Designing a minibinder against a Flavobacteriales glycosyl transferase

The target was a family 1 glycosyl transferase from Flavobacteriales.

Target sequence: MKKKIIISAFSSLYTDQRIEKVCRTLHENGYQMELIGNDWNGAEQMERPYPFSRIHLSSTSLKTAYFEFNWKLYHQLKKKSDHNTILYANDVDALLSNYLIAKKLNIPLVFDSHEIFSEMPAIQGKMSQKIWRYLEKKVIPKLKFMITASGSYAKWFQKKYGADPVVIQNAPRRQDFTMEIPENNPKIFLYQGSINPFRGIDKAILAMHHLDGVVFKIAGDGPRKKEYQALVSREKLDHKVQFLGKLKPEDLRKITVTADVGMSIEENGGESYFYSLPNKVLDCIQSRVPLILSNLPEMQNIKNQFDVGEIIKDHQPENIAAAVQKILDNGRESYQDELEKASKVFCWENEEIKLLKVFEKASE

Starting binder sequence: SNLEGLNDEERDEKIERTFAGILATLAHMQIIVNQVEAIDAKGDLSDADKAEKARLLRLFEESFDILDRLFD

All structures were computer models, and all effects on binding were predicted from them rather than measured.

1. When L3K, I15F and L67R were assessed together, the mutant was predicted to fall far short of the reference, the starting binder. In the binder's second helix, L67 had rested against the target's Y134, which R67 only grazed. In the first helix, F15 added target K103 to the K104 contact of I15, while K3, in a loop, made no steady contact. Exchanging a leucine for a charged residue beside an aromatic ring plausibly cost packing, although no mutation was tested alone. The starting binder remained the reference.

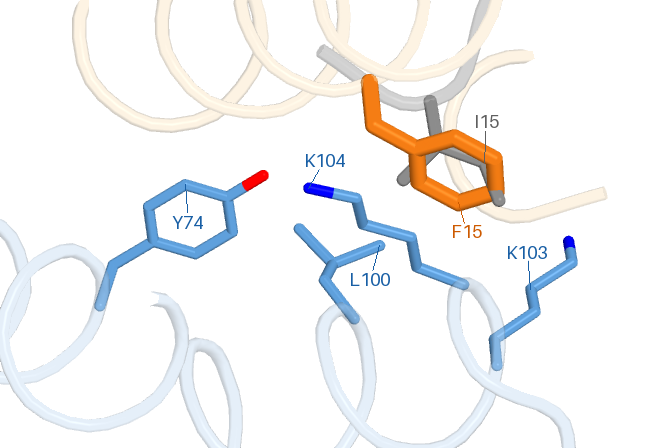
Binder mutation I15F near target Y74, L100, K103 and K104, with the old side chain in gray, the new one in orange and target residues in blue. Each close-up shows one of several predicted models, with close polar atoms joined by dashes; the text goes by what most predictions agree on, which may be fewer bonds.

2. The E16F, L23F and F71V substitutions greatly reduced predicted affinity. Binder E16 had formed salt bridges with target K78 and K104 and a hydrogen bond with Y74; F16 could offer only packing, against W71, Y74 and H75. Binder F71 had nestled among target L96, Y134, L135 and K138, whereas the small V71 made just a backbone hydrogen bond to K103. F23 touched the same target residues as L23, namely F67 and W71. Lost charge pairing and lost aromatic bulk were both likely costs, and the mutant was discarded.

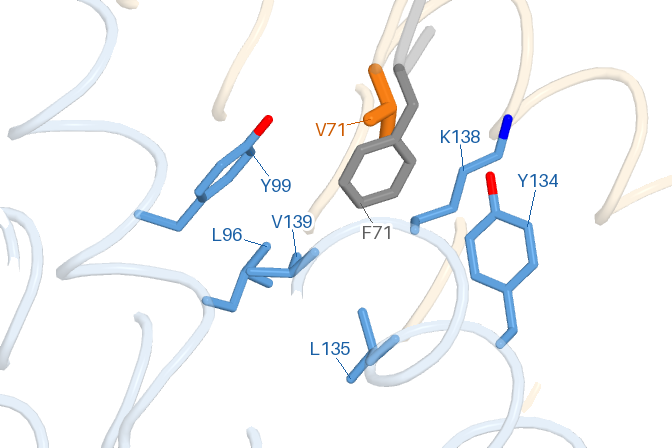
Binder mutation F71V with target L96, Y99, Y134, L135, K138 and V139.

3. The predicted consequence of D12E was essentially preserved binding. Binder D12, in the first helix, had formed a salt bridge with target K104, and the longer E12 simply lay against that lysine. This particular bridge therefore seemed to contribute little. The reference kept D12.

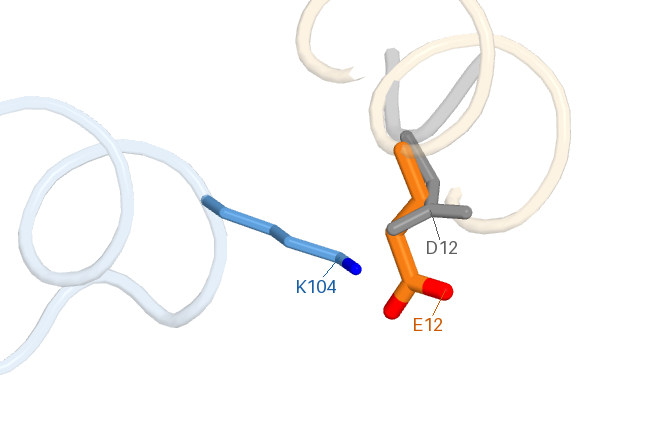
Binder mutation D12E beside target K104.

4. Judged against the reference, the mutant with L23F, Q30E and F60Q had a looser predicted hold on the target. This time binder F23 reached beyond target F67 and W71 to N70, Y74, L96 and L100, while E30 stayed against K63 as Q30 had. In the second helix, however, F60 had covered target M127, K130 and I131, and Q60 retained only M127. The neighbouring salt bridge from binder E61 to K130 also disappeared. Placing a polar amide on this greasy patch may have outweighed any gain at position 23. The reference stood.

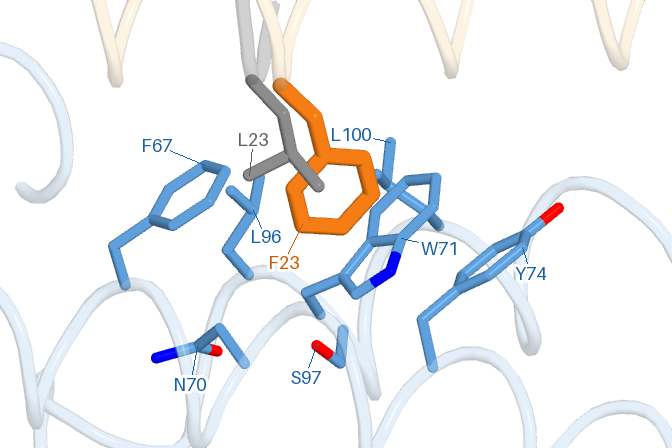
Binder mutation L23F with target F67, N70, W71, Y74, L96, S97 and L100.

5. Carrying L23I, L67M and F71L, the modelled complex appeared less stable than the reference. Binder I23 and M67 kept the partners of the leucines they replaced. L71 still met target Y134 and K138 and gained a backbone hydrogen bond to K142, but it no longer reached L96 or L135. The contacts thus pointed to position 71, where leucine seemed too small to stand in for phenylalanine. None of the mutations was kept.

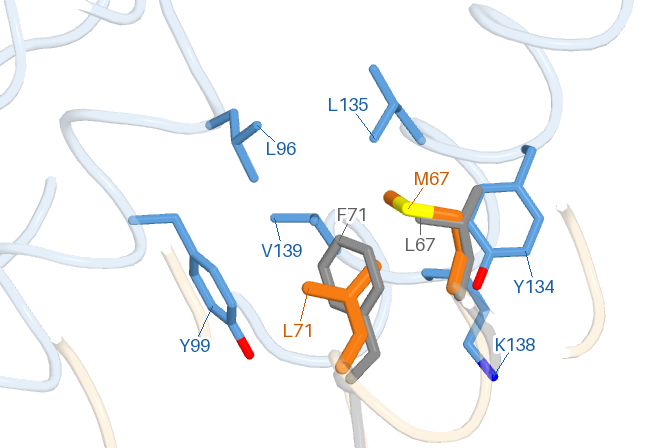
Binder mutations F71L and L67M with target L96, Y99, Y134, L135, K138 and V139.

6. What Q30Y, V33L and D68Y did to predicted binding was weaken it sharply. In the first helix, binder Y30 extended from target K63 to F67, S128 and I131, and L33 added S128 to its M127 contact, though binder V36 lost M127. In the second helix, Y68 gave up the aspartate's salt bridge with target K138 and its side-chain hydrogen bond with Y134. Wider packing apparently failed to make up for these polar losses, but the result could not be assigned to one mutation. The reference was unchanged.

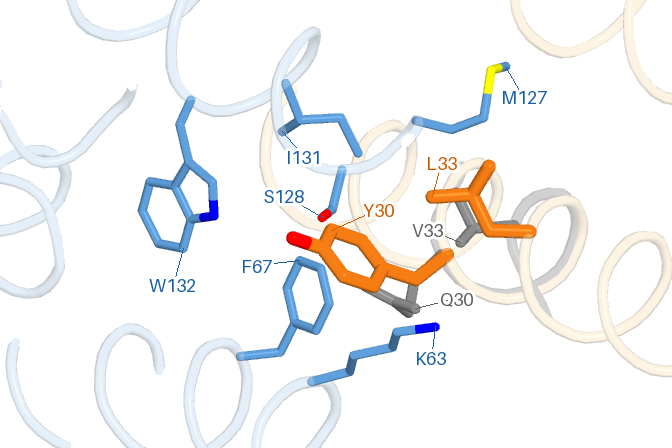
Binder mutations Q30Y and V33L with target K63, F67, M127, S128, I131 and W132.

7. Assessed on its own, L23Y gave a binder predicted to outperform the reference. L23, midway along the first helix, had touched only target F67 and W71. Y23 also contacted N70, Y74, L96 and L100, and hydrogen-bonded to S97. Tyrosine seemed suited to this mostly hydrophobic pocket because its ring filled the space while its hydroxyl found a polar partner, something F23 could not do. The gain came despite lost hydrogen bonds from binder R11 to target K104 and from binder L67 to target Y134. This mutant became the reference.

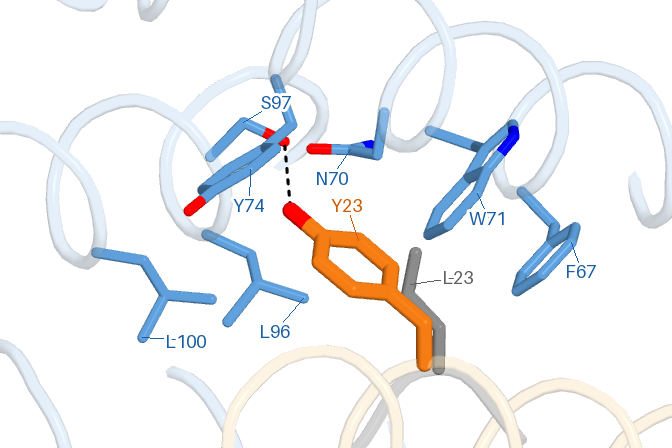
Binder mutation L23Y with target F67, N70, W71, Y74, L96, S97 and L100.

8. The I15W, Y23M and F60M substitutions reduced predicted affinity. Binder W15 broadened the contact of I15 with target K104 to include L100 and K103, and hydrogen-bonded to Y74. M23, however, lost the hydrogen bond to target S97 and the packing with Y74, L96 and L100. M60 lost target K130, as did its neighbour E61. Flexible methionines probably filled these sites less well than rings had, and the L23Y binder remained the reference.

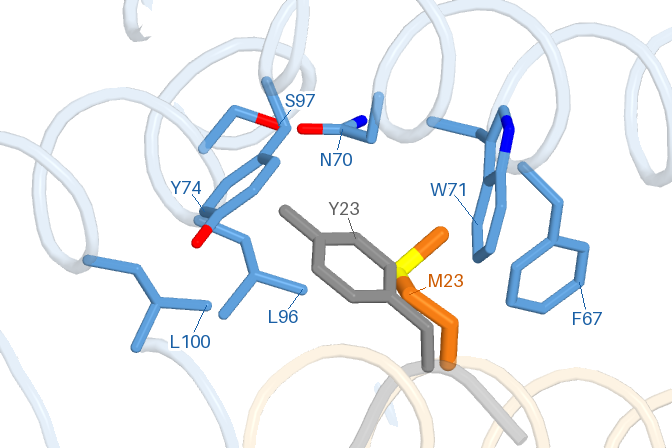
Binder mutation Y23M with target F67, N70, W71, Y74, L96, S97 and L100.

9. The consequence of D12E, now in the Y23 background, was little change in predicted binding. Binder E12 formed salt bridges with both target K78 and K104, where D12 had reached only K104. An extra bridge to a flexible lysine may be worth little when water competes for both charges. D12 was retained.

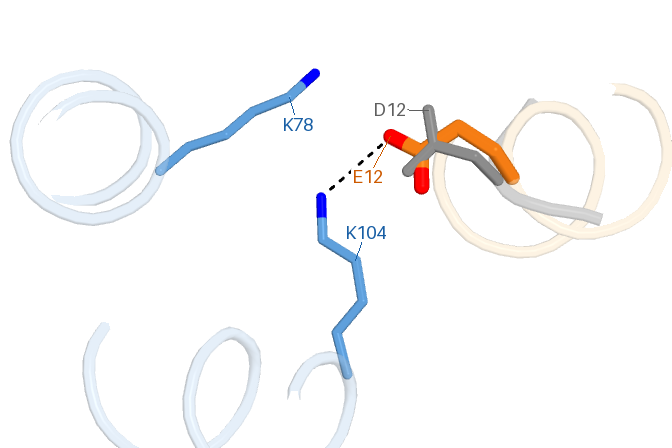
Binder mutation D12E with target K78 and K104.

10. Against the reference, the mutant with Y23T, F64Y and F71I had a much looser computed hold. Binder T23 kept only target W71 from the tyrosine's pocket. I71 retained target Y134 and K138 but lost L96, Y99 and a backbone hydrogen bond to K103. In the same helix, Y64 still met Y134 but, unlike F64, missed K130. Replacing rings with short, branched side chains probably left hydrophobic surface uncovered at both 23 and 71. The mutant was set aside.

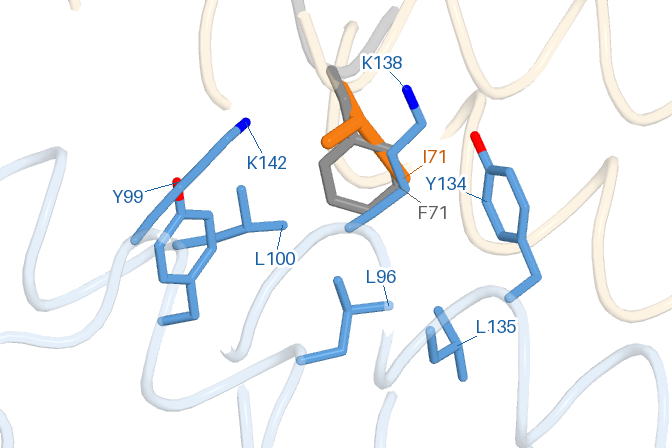
Binder mutation F71I with target L96, Y99, L100, Y134, L135, K138 and K142.

11. With F19N, L26Y and Q30W, all in the first helix, the modelled complex appeared more stable than the reference. Binder L26 had only brushed target L96 and I131, whereas Y26 settled against both and against F67 and L135. Q30 had met only target K63, while W30 also spread over Y66, F67, S128, I131 and W132. Binder N19 lost the phenylalanine's contact with target K104, but stayed against Y74 and L100 and hydrogen-bonded to Y74. The larger rings plausibly filled underused hydrophobic space, though the credit belonged to the set. All three mutations were carried into the new reference.

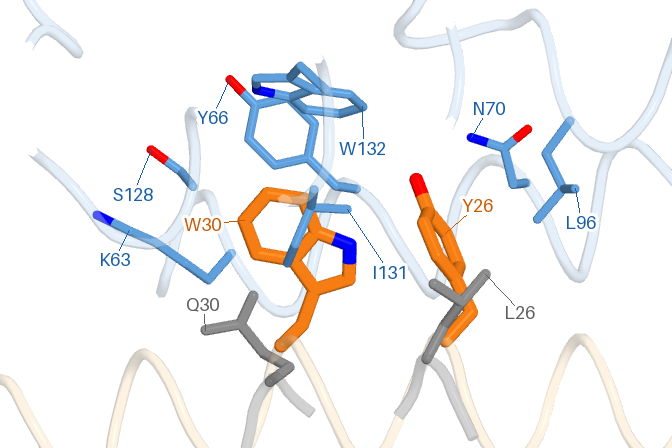
Binder mutations Q30W and L26Y with target K63, Y66, N70, L96, S128, I131 and W132.

12. What Y26F did to predicted binding was leave it about as it was. Binder F26 kept target L96 and I131, and exchanged F67 and L135 for Y134. Hydrogen bonds from binder Y23 to the target's N70 backbone and from binder N34 to target S61 disappeared without evident cost. The hydroxyl at position 26 therefore seemed dispensable. Y26 stayed in the reference.

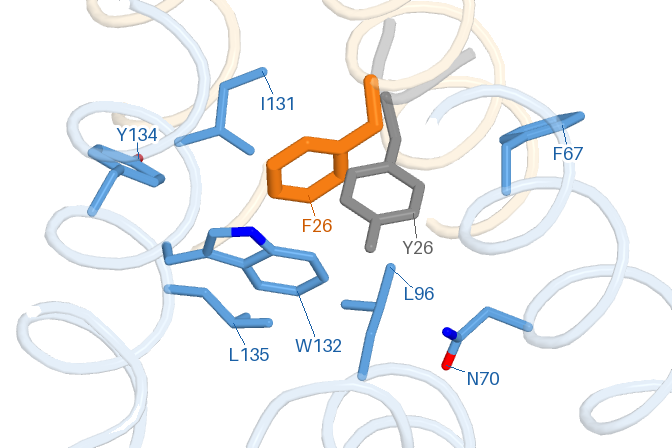
Binder mutation Y26F with target F67, N70, L96, I131, W132, Y134 and L135.

13. Assessed together, Y26L, W30E and D68F gave a binder predicted to perform far below the reference. The mutant could not be placed reliably on the target, so its new contacts were unknown. It lacked the rings that had covered target F67 and I131, as well as the carboxylate that had engaged Y134 and K138. Any of these losses might have contributed, and the reference stood.

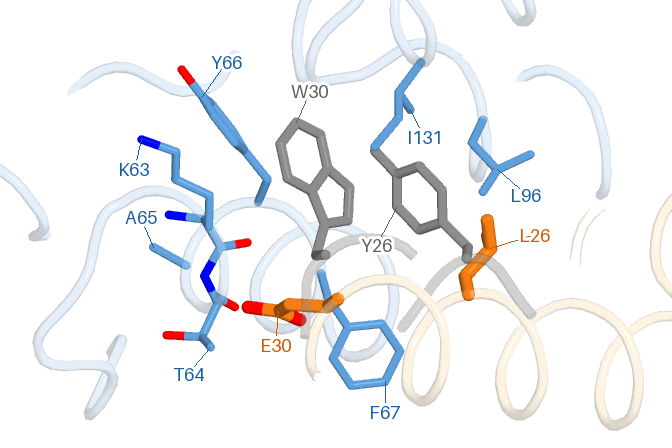
Binder mutations W30E and Y26L, laid onto the reference pose, with target K63, T64, A65, Y66, F67, L96 and I131.

14. The E61D substitution was roughly neutral for predicted affinity. Binder E61, in the second helix, had formed a salt bridge with target K130, which the shorter D61 scarcely reached. That bridge thus appeared to matter little, suggesting that its loss was not the main cost in mutants 4, 8 and 10. E61 was kept.

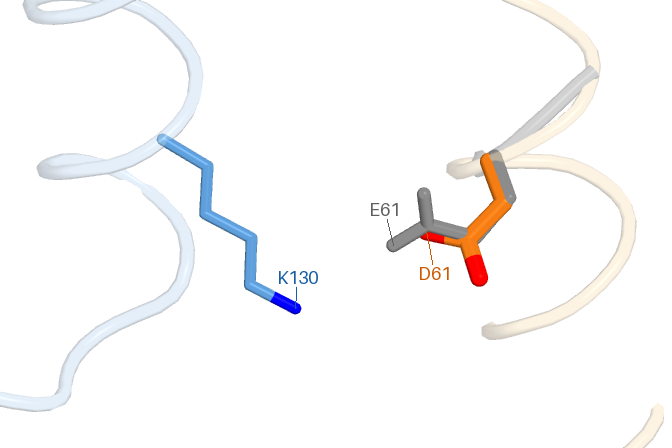
Binder mutation E61D beside target K130.

The best design was mutant 11, which carried F19N, L23Y, L26Y and Q30W and was predicted to bind far better than the starting binder.

Final binder sequence: SNLEGLNDEERDEKIERTNAGIYATYAHMWIIVNQVEAIDAKGDLSDADKAEKARLLRLFEESFDILDRLFD

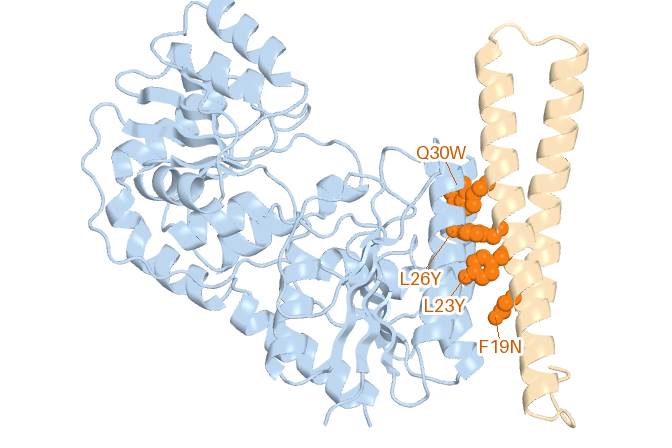
The whole final complex, with the target in pale blue, the binder in pale orange and the side chains that differ from the start as orange spheres.

Overall, the predictions favored aromatic side chains along the binder's first helix. The clearest case was tyrosine at 23, filling the pocket around target W71, Y74, L96 and L100 and hydrogen-bonding to S97. Tyrosine or phenylalanine at 26 and tryptophan at 30 covered the adjoining surface around target I131, with asparagine accommodated at 19.

On the less direct evidence of combined mutations, the predictions also favored keeping binder F60, F64, L67 and F71 against the target's M127 to Y134 stretch and L96, with acidic residues at 16 and 68 facing its lysines. The exact salt bridges at binder positions 12 and 61 mattered little. The changes to avoid were smaller side chains at 23 or 71, polar ones at 60 or 67, and aromatic replacements for E16 or D68, all of which appeared only in mutants predicted to bind more weakly.